How can one binder suit a surface that mixes positive charges, aromatic rings and a glycine-rich loop offering little but backbone? That is the problem posed by this site on a DUF6966 domain-containing protein, and the binder facing it is a nanobody.

Target sequence: MYIEKLEELIALLRKAEADNWAEWFNLAKQYYIDGKYEKSYRKVLGAYGGMGNFNDVYWRLPEHDEKRHDFLKSEVWKIAKKALESY

Starting nanobody: QVQLQESGGGLVQPGGSLRLSCAASGFIGDEDILSWVRQAPGEGREWVSSIDVDGRLKFYAKSVKGRFTIARDNVKNTLYLLMDSLKSDDTAVYYCAKKELTRDGHLFSWGQGTQVTVSS

Co-folded model of the target and the binder:
């Protein structure tokens, strides 16, 4: 679930030519794969909150992908935030 | 708590260049994000650029991409913003900021700002 959503979000960010944000989430994915779960969740949340989150640097997506991107952004945030509350 | 102090602002002609510095005293964690944010007269704060602490990933607002470069010197604990091809629209107070993730959410530490004025 978490990994699958990260992979889809990374693909949409690549499609939008937001490659540095795609690499940010790819690093979060690799932490999780390496068993560094807390570090993965903290990396994800680092892309949110306040000025300079990835919404500020967002490049255009085709209209049909924008709604999917909004959903994935929200879901990834919810998963990471909930997981960190158990730490 | 970290203390942040910006310097390097000044008056410059359009097309000119400046280098801003932000000296940090105190701890900067390996998950922190360092940023430049600006505020033009009568405007809200506008994010300019961010860098992760590793210095691997750098992010820029659309309005400055290709003209500004963010950099960090880990030895001096200093954040830089190299500004080229300056325009009148770049006139603002520039703030250095640190964003860290705490248990209760994001915590920001801000500097006092340095004035950049681009005027012919």
């Amino acid at each position: 679930m978490y990994i699958e959503k990260l992979e889809e979000l990374i693909a949409l960010l690549r499609k939008a030519e937001a490659d540095n944000w795609a690499e940010w989430f790819n690093l979060a994915k690799q932490y999780y794969i390496d068993g560094k779960y807390e570090k993965s969740y903290r990396k994800v949340l680092g892309a949110y909150g306040g000025m300079g989150n990835f919404n500020d640097v967002y490049w255009r997506l085709p209209e049909h992908d924008e709604k999917r991107h909004d959903f994935l952004k929200s879901e990834v945030w919810k998963i990471a935030k909930k997981a960190l509350e158990s730490y | 708590q970290v203390q942040l102090q910006e310097s390097g602002g000044g008056l410059v002609q359009p097309g000119g260049s400046l280098r801003l510095s932000c000296a940090a005293s105190g701890f900067i964690g390996d998950e922190d994000i360092l940023s430049w944010v600006r505020q033009a007269p009568g405007e809200g704060r506008e994010w300019v650029s961010s860098i992760d602490v590793d210095g691997r990933l750098k992010f820029y607002a659309k309005s400055v991409k290709g003209r500004f470069t963010i950099a960090r010197d880990n030895v001096k604990n200093t954040l830089y913003l190299l500004m080229d091809s300056l325009k009148s629209d770049d006139t603002a107070v520039y703030y250095c900021a640190k964003k860290e993730l705490t248990r209760d959410g994001h915590l920001f530490s801000w500097g006092q700002g340095t004035q950049v004025t681009v005027s012919s």

All structures and binding effects described here are computed, and none has been measured. Residues are numbered sequentially along each chain, without an antibody numbering scheme. Each mutant is made from and compared with the reference, the best design so far, which is initially the starting nanobody.

## Mutant 1: F59I and F108Y

Is the nanobody a worse binder after F59I and F108Y? Yes, it is predicted to bind worse. In the reference, F59 in CDR2 lies against target N20, W21 and W24, while F108 in CDR3 rests on target G50. The mutant cannot be placed reliably, so its contacts are unknown and neither replacement can be singled out.

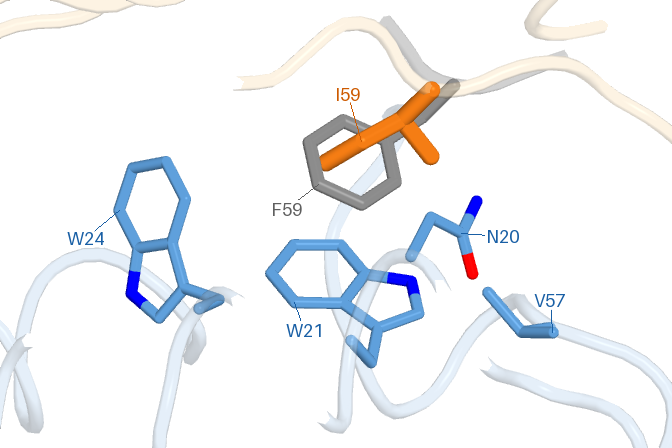
F59I beside target N20, W21, W24 and V57, with the old side chain gray, the new one orange and target residues blue. These views use one predicted model apiece and draw its polar contacts as dashes; only those that persist from model to model count as bonds in the text.

## Mutant 2: D30E and L101T

Are D30E and L101T together beneficial, detrimental or neutral? Neutral, by prediction, so the reference stays. Either acid at CDR1 position 30 forms a salt bridge with target K39. In CDR3, T101 keeps a backbone hydrogen bond to target R42 and contact with L45, but stops packing against R42. Binder E31 also loses its salt bridge, while binder R103 reaches target L84, so gains may offset losses.

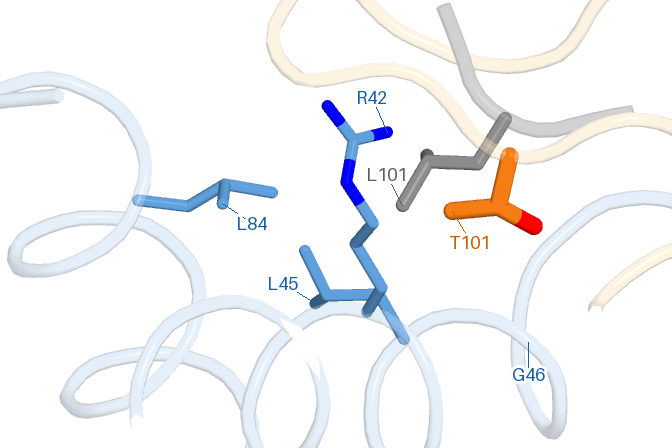
L101T beside target R42, L45, G46 and L84.

## Mutant 3: G29R and L107S

Would G29R with L107S be a step backward? No, it is a predicted step forward, and this becomes the reference. Neither original residue touches the target steadily, nor does S107. R29 sits near target R42, normally an unfavorable pairing of like charges. However, binder D30 gains a hydrogen bond to target Y31, a backbone hydrogen bond to K43 and packing against K39. The benefit may be indirect, and it belongs to the pair.

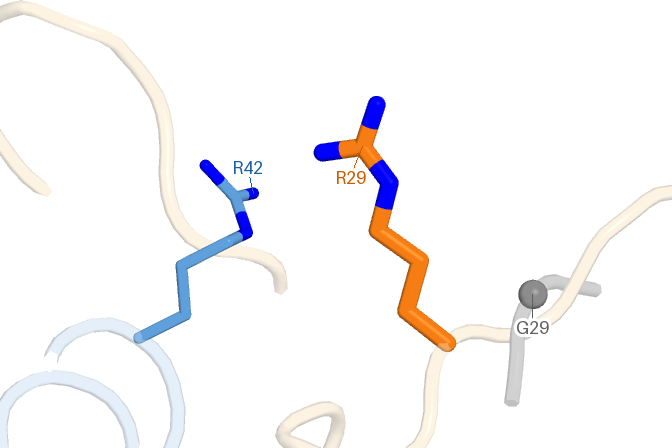
G29R near target R42.

## Mutant 4: R29L and S107L

Do R29L and S107L make a worse binder? Yes, modelled binding weakens. L29 removes the like-charge pairing but only grazes target R42, and position 107 still makes no steady contact. Binder D30 loses its hydrogen bonds to target Y31 and K43, which may outweigh any relief from repulsion.

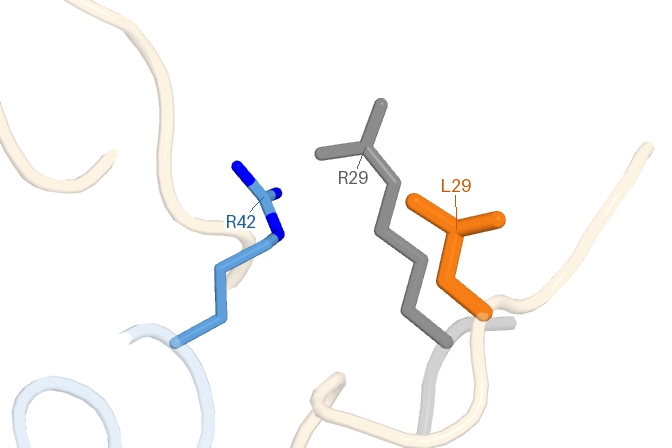
R29L near target R42.

## Mutant 5: E31M

Is E31M helpful, harmful or neutral? Harmful, in the prediction. E31 in CDR1 lies against target R42 and K43 and forms a salt bridge with R42. Methionine touches both, plus target Y31 and K39, but has no charge to pair. The broader contact apparently cannot repay the lost salt bridge and the hydrogen bonds that binder D30 also gives up.

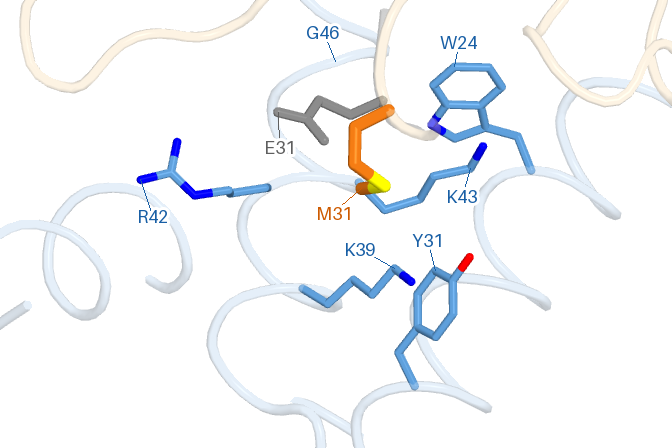
E31M among target Y31, K39, R42 and K43.

## Mutant 6: K99R

Would K99R set the binder back? Yes, predicted binding worsens. K99 in CDR3 donates hydrogen bonds to the backbone of target G46, Y48 and G49. Arginine keeps the charge but misses Y48, and binder D30 loses two hydrogen bonds as well. Lysine's compact ammonium group may fit these carbonyls better than a flat guanidinium.

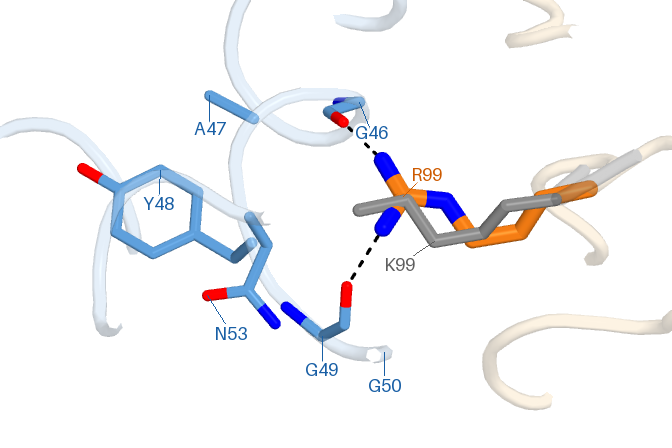
K99R beside target G46, Y48 and G49.

## Mutant 7: L57Y and K58L

Is binding poorer after L57Y and K58L? Yes, it is predicted to be far poorer. In the reference's CDR2, L57 sits against target E23 and W24, and K58 makes a backbone hydrogen bond to target N20. No dependable bound arrangement emerges for the mutant, so contacts cannot explain the loss or assign it to one replacement.

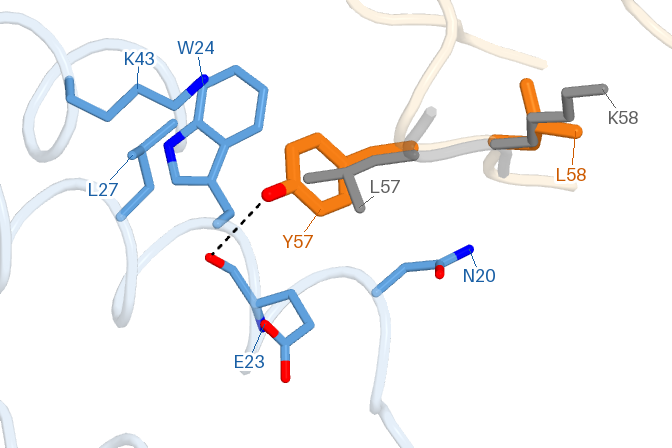
L57Y and K58L beside target N20, E23, W24 and L27.

## Mutant 8: E31W

Which describes E31W: beneficial, detrimental or neutral? Detrimental, as computed. Tryptophan spreads across target K39, R42 and K43 but cannot reproduce glutamate's salt bridge to R42. Binder R29 is no longer close to that arginine, yet this does not rescue the mutant. Charge pairing seems more useful here than bulk.

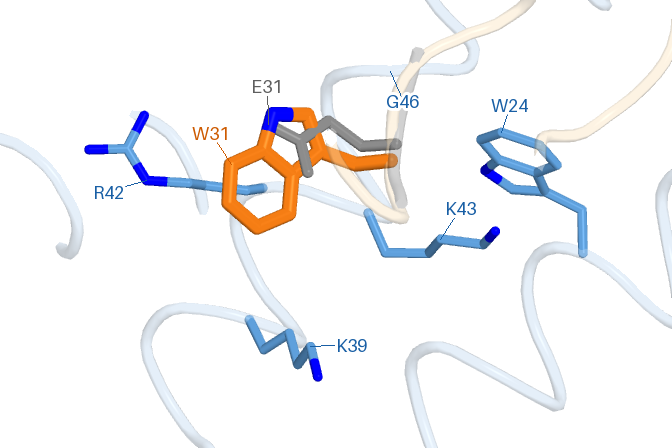
E31W among target W24, K39, R42 and K43.

## Mutant 9: I33L

Would I33L be a step backward? No, predicted binding improves, and L33 joins the reference. Isoleucine at this CDR1 position touches target W21 and W24, whereas leucine touches only W24. Binder D52 and K99 also lose interactions, so the contacts do not explain the gain. Moving the branch farther from the backbone may allow an easier fit.

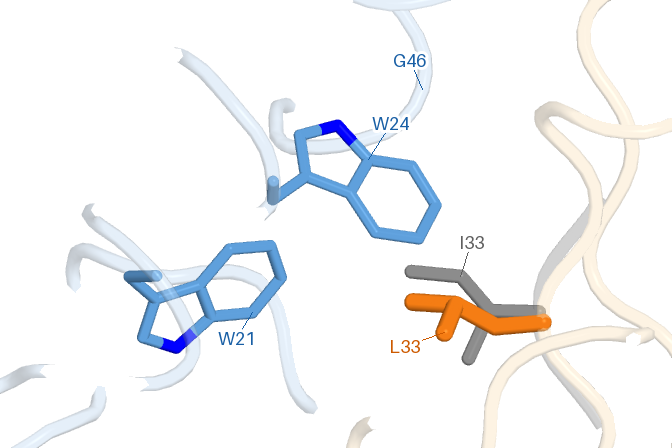
I33L beside target W21, W24 and G46.

## Mutant 10: F108Y

Does F108Y alone make a worse binder? No, it is predicted to bind better and is carried forward. Tyrosine preserves phenylalanine's packing against target G50 and M51 and adds a hydrogen bond to the M51 backbone, presumably through its hydroxyl. Binder H106 shifts from target L45 and Y48 toward G50. This casts suspicion on F59I in mutant 1, although the background differs.

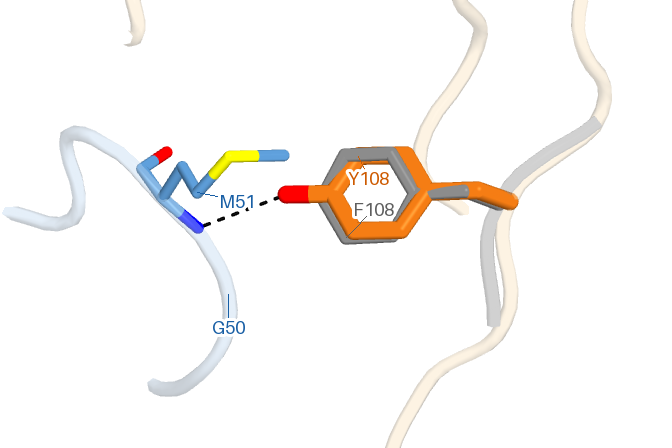
F108Y beside target G50 and M51.

## Mutant 11: L101Y

Does L101Y help, hurt or make no difference? It hurts predicted binding greatly. Leucine rests against target R42 and L45. Tyrosine keeps L45 but leaves R42, reaching target L84 and hydrogen bonding to K81. Binder D30 meanwhile loses its hydrogen bonds to target Y31 and K43, suggesting that the larger ring is accommodated at CDR1's expense.

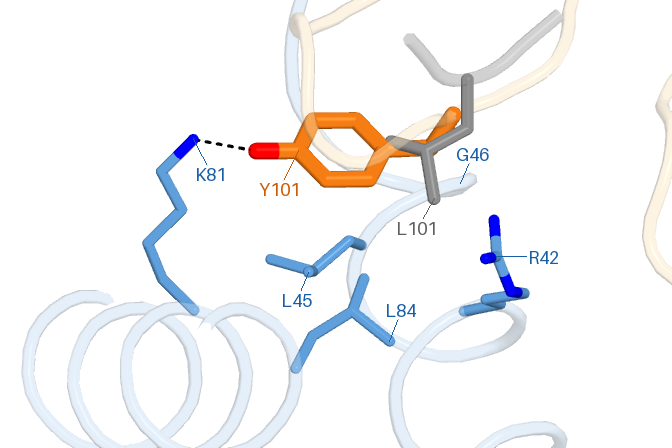
L101Y among target R42, L45, K81 and L84.

## Mutant 12: Y108L

Would Y108L lose ground? Yes, computed binding worsens. Leucine makes no lasting contact, giving up tyrosine's packing against target G50 and M51 and its hydrogen bond. Binder H106 returns to target L45 and Y48. Reaching the glycine-rich loop from position 108 appears to take a ring.

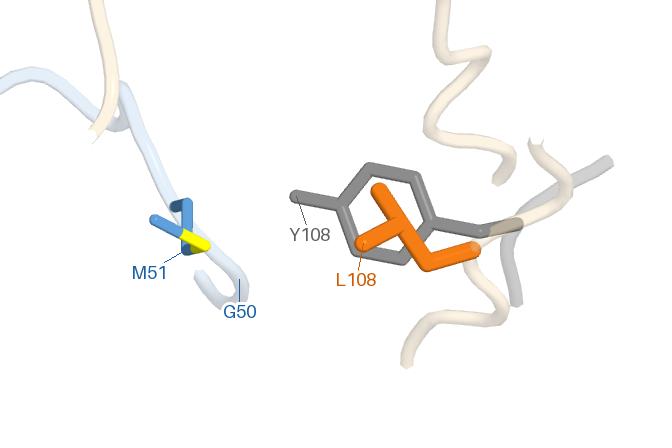
Y108L beside target G50 and M51.

## Mutant 13: E31Y

Is the nanobody a worse binder after E31Y? Yes, far worse in the prediction. The tyrosine still lies against target R42 and K43, but the salt bridge to R42 disappears, as does the one between binder D30 and target K43. Losing both probably matters on such a positive patch.

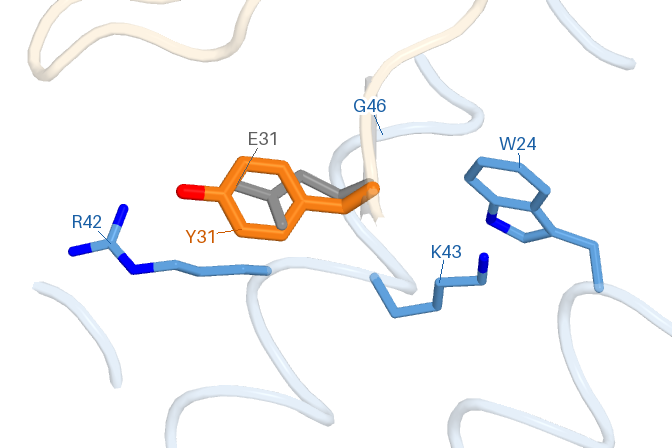
E31Y beside target W24, R42, K43 and G46.

## Mutant 14: E31D

Is E31D beneficial, detrimental or neutral? Detrimental to predicted binding. Aspartate retains the salt bridge to target R42 but, one methylene shorter, no longer touches K43. Binder D30 gains a salt bridge to target K39 while losing packing and its backbone hydrogen bond. Length thus seems to count alongside charge.

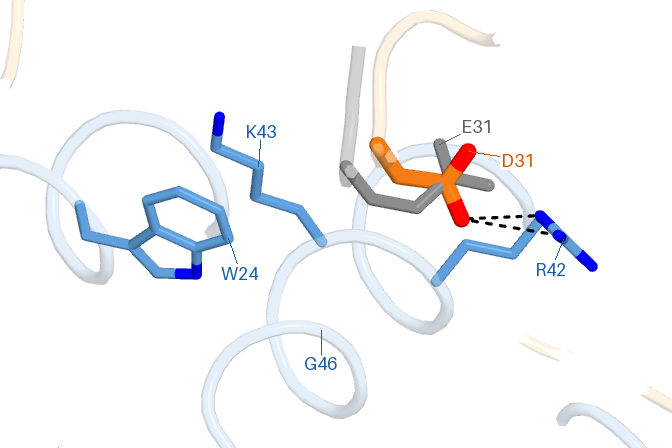
E31D beside target W24, R42, K43 and G46.

## Mutant 15: E31D and Y108E

Would E31D with Y108E be a step backward? Yes, modelled binding falls sharply. D31 again pairs with target R42 and misses K43. E108 only brushes target G50 and M51, without tyrosine's hydrogen bond. The drop exceeds that of E31D alone, suggesting that an acid is a poor substitute for the ring against this uncharged loop.

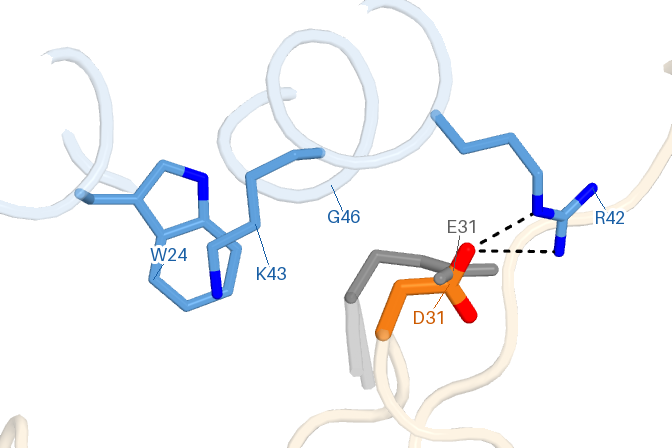
E31D in the double mutant, beside target W24, R42, K43 and G46.

## Mutant 16: L101I

Is binding weaker after L101I? Yes, it is predicted to be much weaker. Isoleucine keeps leucine's contacts with target R42 and L45 and adds G46, so local contacts do not explain the result. Binder D30 loses its hold on target Y31, as it does with L101Y, which may reflect a shift in how the nanobody sits.

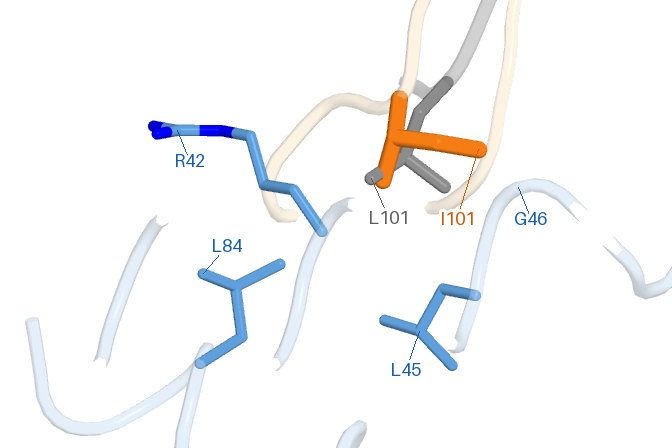
L101I among target R42, L45, G46 and L84.

## Mutant 17: R29K

Is R29K favorable, unfavorable or neutral? Neutral, as modelled, so R29 stays. Lysine likewise puts a positive charge near target R42, and binder E31 loses contact with target K43 at no evident cost. Either basic residue appears acceptable.

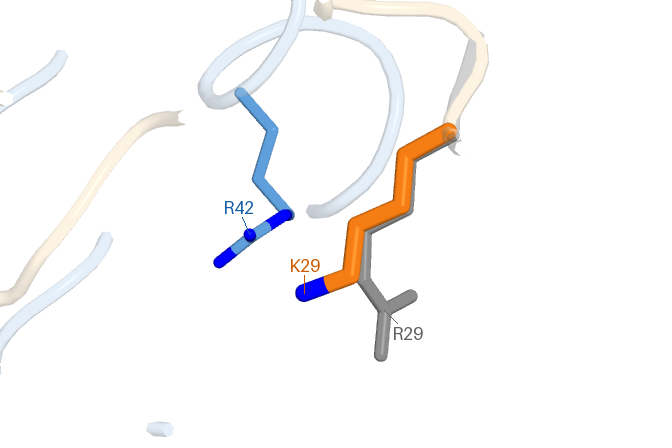
R29K near target R42.

## What the predictions favor

The best design is mutant 10, carrying G29R, I33L, L107S and F108Y. It is predicted to bind far better than the starting nanobody, with moderate confidence in the modelled interface.

Final sequence: QVQLQESGGGLVQPGGSLRLSCAASGFIRDEDLLSWVRQAPGEGREWVSSIDVDGRLKFYAKSVKGRFTIARDNVKNTLYLLMDSLKSDDTAVYYCAKKELTRDGHSYSWGQGTQVTVSS

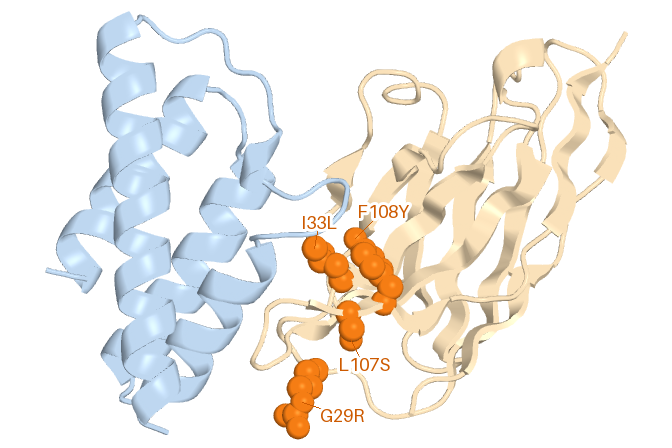
The final complex, with the target pale blue, the binder pale orange and side chains that differ from the start as orange spheres.

Against the target's basic patch of K39, R42 and K43, the predictions favor acids at binder positions 30 and 31. Position 31 does best as glutamate, ahead of a shorter acid or a large uncharged residue. Binder D30's hydrogen bonds to target Y31 and K43 look worth protecting, since many poorer mutants lose one or both. A basic residue at binder position 29 with S107 is favored, though their contributions are never separated.

Around target N20, W21 and W24, the predictions favor leucine at binder position 33 and leaving binder L57, K58 and F59 intact, although those three are tested only in double mutants.

Along the target's glycine-rich loop, they favor binder residues that hydrogen bond to backbone: lysine over arginine at 99, and tyrosine over phenylalanine, leucine or glutamate at 108. Beside target L45, they support leucine at binder position 101. Threonine is tolerated there in one double mutant, but tyrosine and isoleucine are best avoided, even though both reach additional target residues.